Single substitutions in a minibinder against RNA polymerase subunit omega

The target is DNA-directed RNA polymerase subunit omega from Gammaproteobacteria.

Target sequence: MARVTVEDCLDKIPNRFELVLTAAKRARQIEHGAEPLVPMGKEKPTVIALRELGEGKIDRARIEEIENQITLSRSEITEQEIRAELAQFADESAESGRAAAAPTAPDEA

Starting binder sequence: SEAEVEEAIQELYEEIDEILDDEDEKELMKQLMGGLPREMGMSASTVREAIRLIKKFKVKSSHQLFQHMEKFLLAQQ

Here is the predicted structure of the unmutated complex.
């Protein structure tokens, strides 16, 4: 059983920031039911995602295609949930009672 | 300062050790999350803010750590 390493993944995606973002998308896809391209065993979706990338079973372009298909299939529910969570976090981040990032928020301190 | 950033990174490693049980997950998360502050030029206070958010959201898994890291990185862009 070979251990996956970040170095193996960097051979395929030479940008660490791109690697993190890509692996996070793939791990989310696997968590939501996408079929793993390597045997899962006892490993968690994050390890599986990095293994797939490190072994070259999938790349960023393929992950983006899958993400687009999932978004189209589940856009009504997933988009609604994401917007609600982001709006809620934006309010808390902008301090209580103020949405600093919202251009239509007229409330001020 | 680089010494303060290193101290903050060690605090992040301790949090990862407390959250995760699996040795493969721990090593991967430390490699990913520990390398980013140095590469992005993050301050120690920025790293500690990330740690506070991890605790606030009661992060309990590598999946949640990835989601948190993704949101944090997008906010930096």
């Amino acid at each position: 059983m070979a251990r996956v390493t970040v170095e193996d993944c960097l051979d395929k995606i030479p940008n660490r920031f791109e690697l993190v973002l890509t692996a996070a998308k793939r791990a989310r896809q696997i968590e939501h039911g996408a079929e793993p391209l390597v045997p899962m065993g006892k490993e968690k979706p994050t390890v599986i995602a990095l293994r797939e990338l490190g072994e070259g079973k999938i790349d960023r372009a393929r992950i983006e295609e899958i993400e687009n298909q999932i978004t189209l299939s589940r856009s009504e529910i997933t988009e609604q949930e994401i917007r609600a969570e982001l709006a809620q976090f934006a309010d808390e981040s902008a301090e209580s009672g103020r949405a600093a990032a919202a251009p239509t928020a007229p409330d001020e301190a | 300062s680089e010494a303060e950033v290193e101290e903050a990174i060690q605090e992040l490693y301790e949090e990862i050790d407390e959250i995760l049980d699996d040795e493969d997950e721990k090593e991967l998360m430390k490699q990913l999350m520990g390398g980013l502050p140095r590469e992005m030029g993050m301050s120690a206070s920025t790293v500690r803010e990330a740690i506070r958010l991890i605790k606030k959201f009661k992060v309990k898994s590598s999946h949640q750590l990835f989601q948190h890291m993704e949101k944090f990185l997008l906010a930096q862009q």

All structures and effects on binding described here are computed predictions, not measurements.

(1) The first variant carries Q76I in binder helix 4. The starting design, which serves as the baseline, cannot be placed reliably on the target, so the contacts of Gln76 are unknown. Under Q76I, the interface is predicted to become stronger. Ile76 makes no consistent contact with the target, so the contacts do not explain the gain. This variant becomes the baseline.

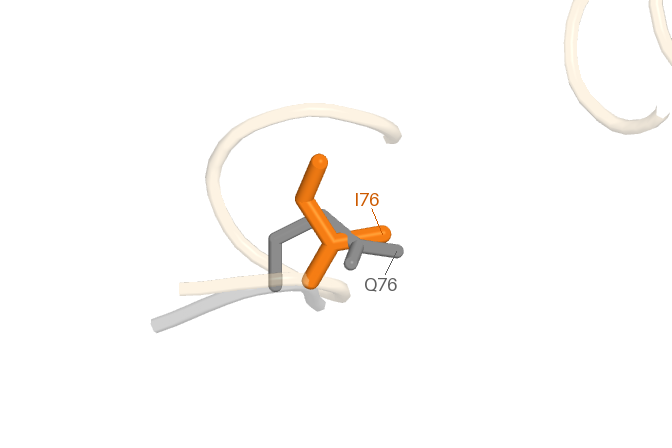
Q76I, with the old side chain in gray and the new one in orange; target residues, blue in close-ups, are too distant to appear here. Each close-up shows one of several predicted models, with close polar atoms joined by dashes; the text counts only contacts that most of the models share.

(2) H63F replaces a helix 4 histidine that lies against target Arg28 and Glu31. Once it is introduced, the binder is expected to bind more tightly. Phe63 keeps both contacts and also reaches target Ala27, suggesting that a larger, nonpolar ring covers this patch better. The substitution is carried forward.

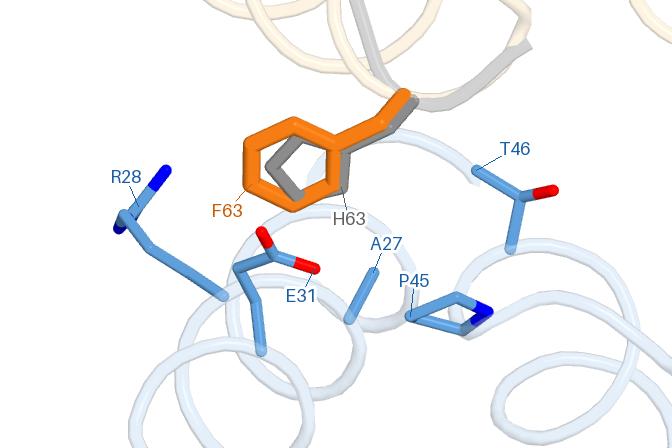
H63F beside target Ala27, Arg28, Glu31, Pro45 and Thr46.

(3) E27K reverses the charge of binder Glu27, a helix 2 residue with no lasting target contact. With it introduced, predicted affinity holds about steady. Lys27 also finds no partner, which probably explains the tolerance. The baseline keeps Glu27.

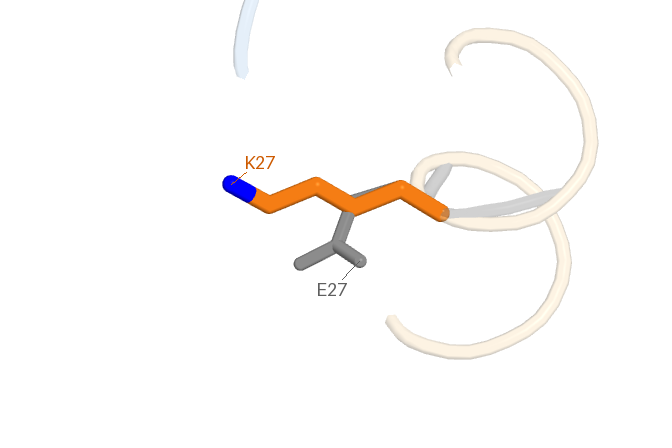
E27K, with no target residue near enough to draw.

(4) Q67D alters binder Gln67 in helix 4, which hydrogen-bonds to the backbone of target Ala24 and to target Arg28, and also rests against that arginine. With this substitution present, the binder's hold is predicted to loosen. Asp67 forms a salt bridge with Arg28 but lacks the amide that can donate a hydrogen bond to the backbone, and the charge pair apparently does not compensate. Gln67 stays.

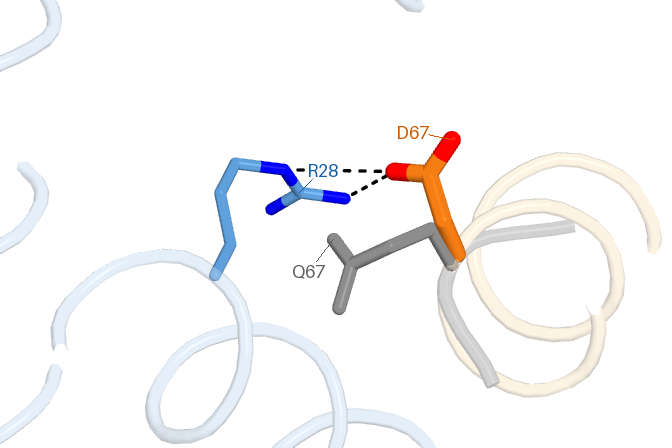
Q67D next to target Arg28.

(5) F66D replaces a helix 4 phenylalanine nestled among target Ala23, Ala24, Thr46 and Leu50. Applied to the baseline, it yields a far looser binder in the prediction. The variant has no reliable docked position, so its contacts cannot be assigned. A short, charged side chain is probably a poor replacement for a ring covering this largely nonpolar surface. Phe66 is retained.

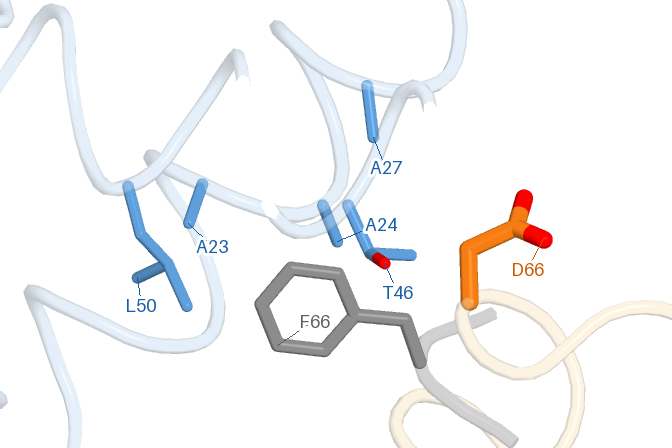
F66D, overlaid on the baseline pose, with target Ala23, Ala24, Ala27, Thr46 and Leu50.

(6) Q67L returns to the binder glutamine that hydrogen-bonds to target Ala24 and Arg28. Predicted affinity for the target worsens. Leu67 still lies against Arg28, but its side chain can form neither hydrogen bond. Together with Q67D, this suggests that the amide's hydrogen bonding is worth more here than charge or nonpolar contact alone. The baseline is unchanged.

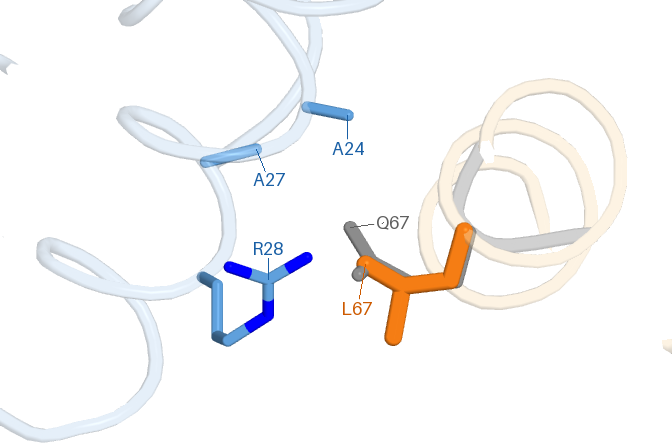
Q67L with target Ala24, Ala27 and Arg28.

(7) G35W puts tryptophan in place of a helix 2 glycine that only grazes target Arg16. Under G35W, the modelled interface becomes much weaker. No dependable binding arrangement emerges, possibly because there is too little room for an indole ring where the helix approaches the target. Gly35 is kept.

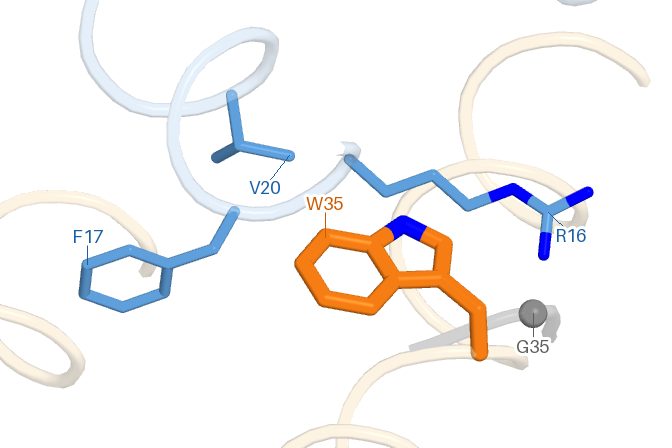
G35W near target Arg16, Phe17 and Val20.

(8) S62V changes a helix 4 serine in light contact with target Lys44 and Thr46. Once it is introduced, the design is predicted to be a far weaker binder. Its placement on the target becomes uncertain, leaving no contacts to interpret. The site may need a small polar side chain, which branched, nonpolar valine cannot supply. Ser62 remains.

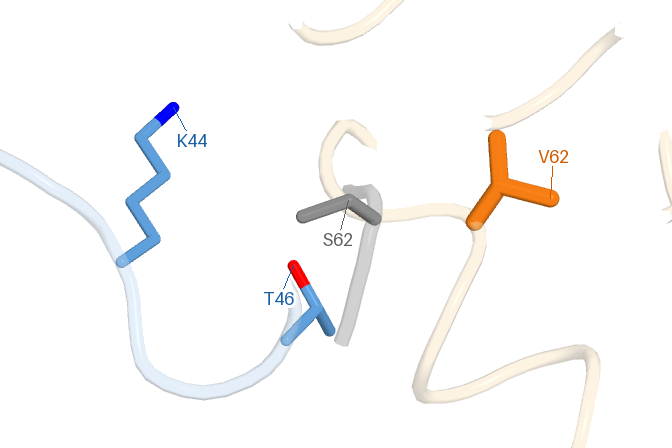
S62V, overlaid on the baseline pose, with target Lys44 and Thr46.

(9) L36E replaces a helix 2 leucine that sits against target Arg16 and Phe17. With it introduced, computed affinity falls sharply. Glu36 touches only Arg16 and forms no salt bridge with it. Elsewhere, binder Glu25 loses its salt bridge to target Lys44, binder Gln67 its bond to the target Ala24 backbone, and binder Glu70 its contact with target Leu21. Losing leucine's fit seems to unsettle the wider interface, and the variant is set aside.

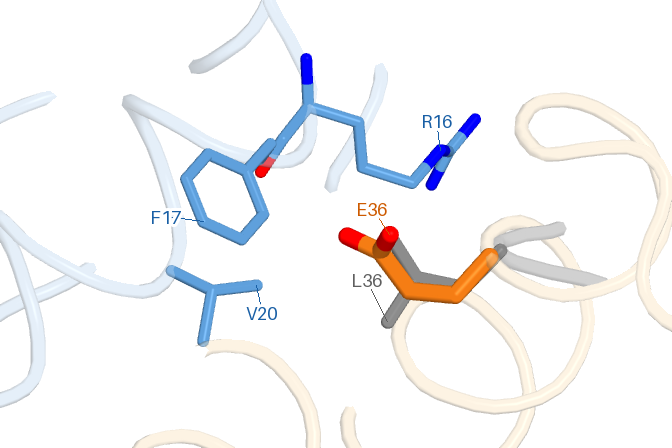
L36E with target Arg16, Phe17 and Val20.

(10) K71N exchanges a helix 4 lysine that has no persistent partner on the target. With this substitution present, the binder's hold is expected to stay about the same. Asn71 likewise makes no stable contact, consistent with a minor role for this position, although binder Glu25 now touches target Val47. The baseline keeps Lys71.

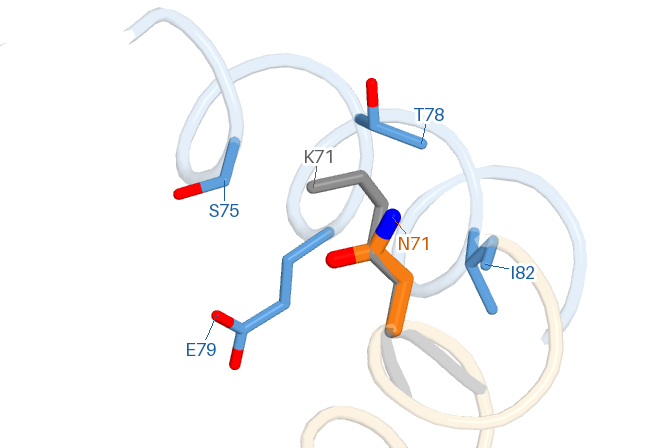
K71N with target Ser75, Thr78, Glu79 and Ile82.

(11) F63R replaces the binder ring that covers target Ala27, Arg28 and Glu31. Applied to the baseline, it is predicted to yield a looser binder. Arg63 contacts only Glu31, forming a salt bridge. Binder Gln67 loses its hydrogen bonds, and binder Glu25 its salt bridge to target Lys44. New contacts from binder Glu49, Lys56 and Phe57 to target Phe89, Glu85 and Ile77, respectively, do not appear to offset this. Broad nonpolar coverage seems to suit position 63 better than charge pairing, and Phe63 stays.

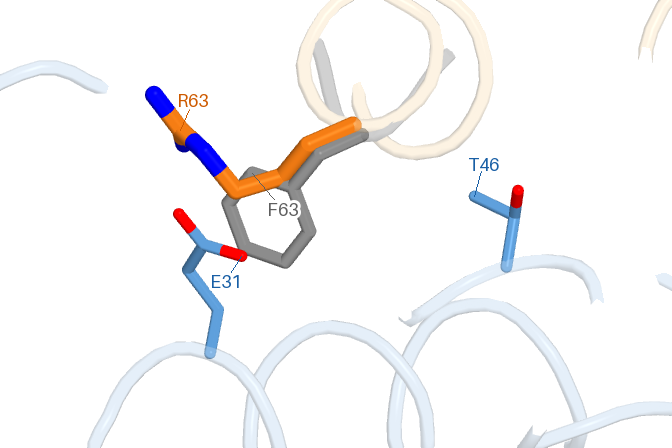
F63R beside target Glu31 and Thr46.

(12) E70Y alters a helix 4 glutamate that lies against target Leu21 and Ala24 and forms a salt bridge with target Arg28. Predicted affinity worsens greatly. Tyr70 retains only the Leu21 contact, and binder Asp24 comes close to the like-charged target Glu43. The lost salt bridge is a likely cause, perhaps compounded by that repulsion. Glu70 is retained.

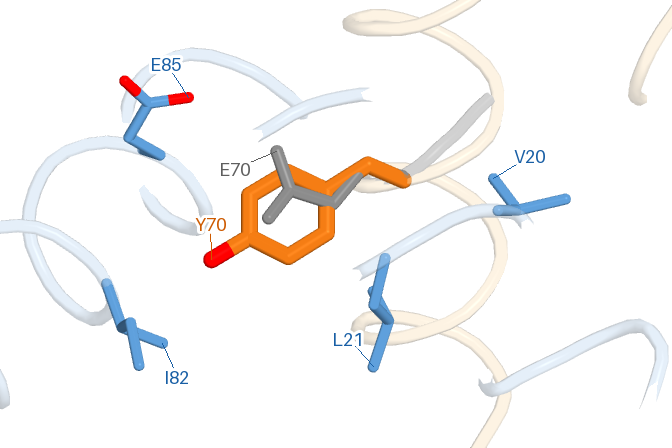
E70Y with target Val20, Leu21, Ile82 and Glu85.

(13) M33F replaces a helix 2 methionine that does not consistently reach the target. Under M33F, the interface is predicted to become much stronger. Phe33 presses against target Val20, while binder Glu25 no longer packs against target Lys44. The rigid ring plausibly fills out the nonpolar center of the interface where flexible methionine does not. This variant becomes the baseline.

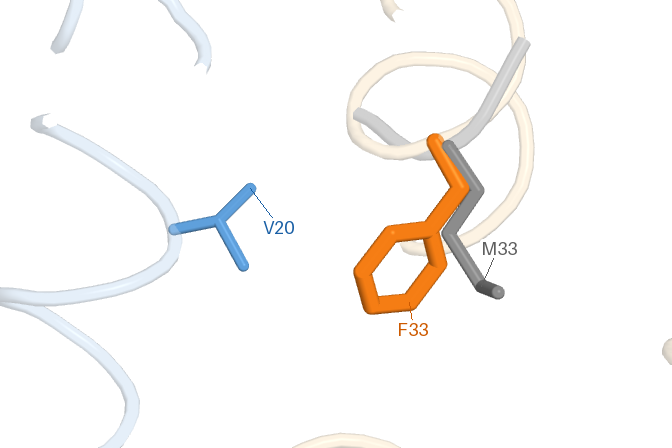
M33F next to target Val20.

(14) L36M changes binder Leu36, which in this baseline touches target Val20 as well as Arg16 and Phe17. Once it is introduced, the binder is expected to bind far more weakly. Met36 keeps Arg16 and Phe17 but loses Val20, and binder Glu25 again rests against target Lys44. Nonpolar character alone appears insufficient at this position. Leu36 stays.

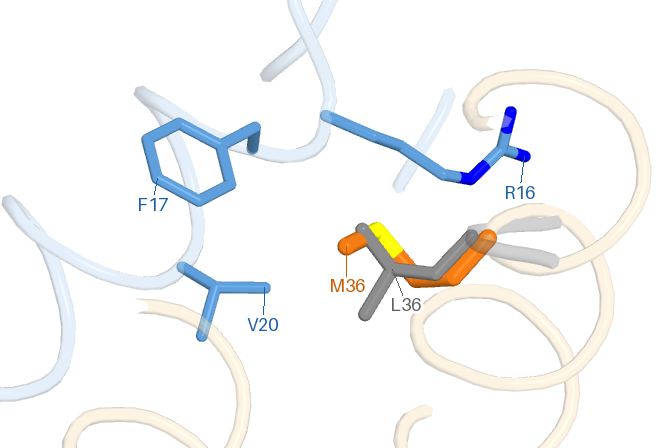
L36M with target Arg16, Phe17 and Val20.

(15) D24N neutralizes a helix 2 aspartate that forms a salt bridge with target Arg3. With it introduced, modelled affinity is essentially unchanged. Asn24 hydrogen-bonds to the same arginine, so a neutral polar partner seems to serve about as well as a charged one. The baseline keeps Asp24.

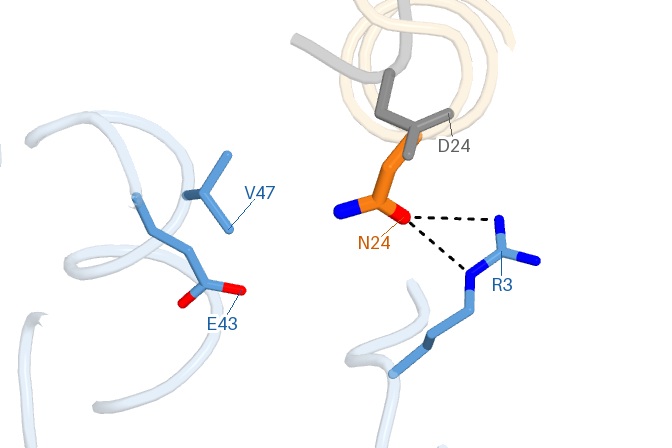
D24N near target Arg3, Glu43 and Val47.

(16) L36I substitutes an isomer for the binder leucine that spans target Arg16, Phe17 and Val20. With it present, the binder's hold is predicted to loosen markedly. Ile36 keeps Arg16 and Val20 but misses Phe17, and binder Phe66 loses contact with target Ala27. Glutamate, methionine and isoleucine each give up part of leucine's footprint, which points to a requirement for its particular shape. The substitution is not kept.

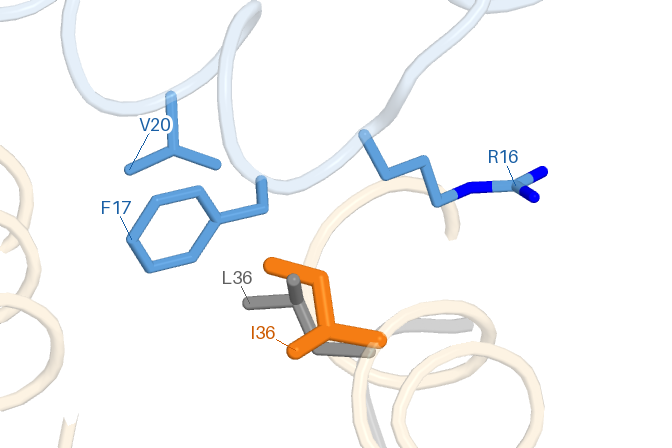
L36I with target Arg16, Phe17 and Val20.

(17) L28T replaces a helix 2 leucine seated among target Val4, Thr5, Val47 and Leu50. Applied to the baseline, it yields a binder with looser predicted binding. Thr28 only brushes target Val6 and Leu50, and is probably too short and polar to fill this pocket. Leu28 is retained.

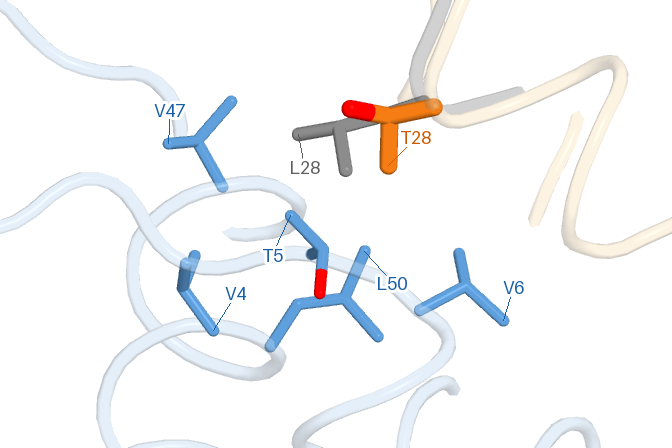
L28T among target Val4, Thr5, Val6, Val47 and Leu50.

The best design overall combines Q76I, H63F and M33F, and is predicted to bind far better than the starting design, with a confidently modelled interface.

Final binder sequence: SEAEVEEAIQELYEEIDEILDDEDEKELMKQLFGGLPREMGMSASTVREAIRLIKKFKVKSSFQLFQHMEKFLLAIQ

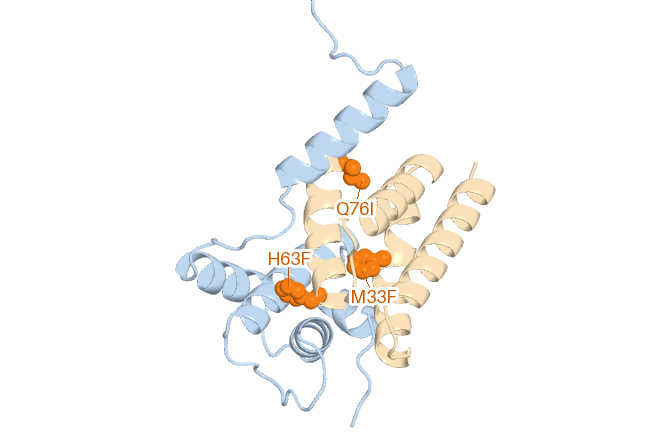
The final complex, with the target in pale blue, the binder in pale orange and the side chains changed by M33F, H63F and Q76I as orange spheres.

Against this target, the predictions favor a closely fitted nonpolar face formed by binder helices 2 and 4. On helix 2, this means leucine at 28 for the pocket around target Val4, Val47 and Leu50, phenylalanine at 33 against target Val20, and specifically leucine at 36 across target Arg16, Phe17 and Val20. On helix 4, it means aromatic rings at 63 and 66, covering the target helix from Ala23 to Glu31. Binder Leu32, Met40, Leu73 and Leu74 extend this face, though no variant tests them. Isoleucine at 76 is favored for reasons the contacts do not reveal.

Around that face, the predictions favor a hydrogen-bonding amide at binder position 67 and an acidic side chain at 70, both engaging target Arg28. They also favor keeping binder Gly35 and Ser62 small, the latter hydrogen-bonding to target Thr46 in the final complex. Binder positions 24, 27 and 71 tolerate the polar substitutions tried. The predictions argue against adding bulk at 35 or 62, shortening 28, reshaping 36, placing a charge at 36, 63 or 66, and giving up the polar bonds made at 67 and 70.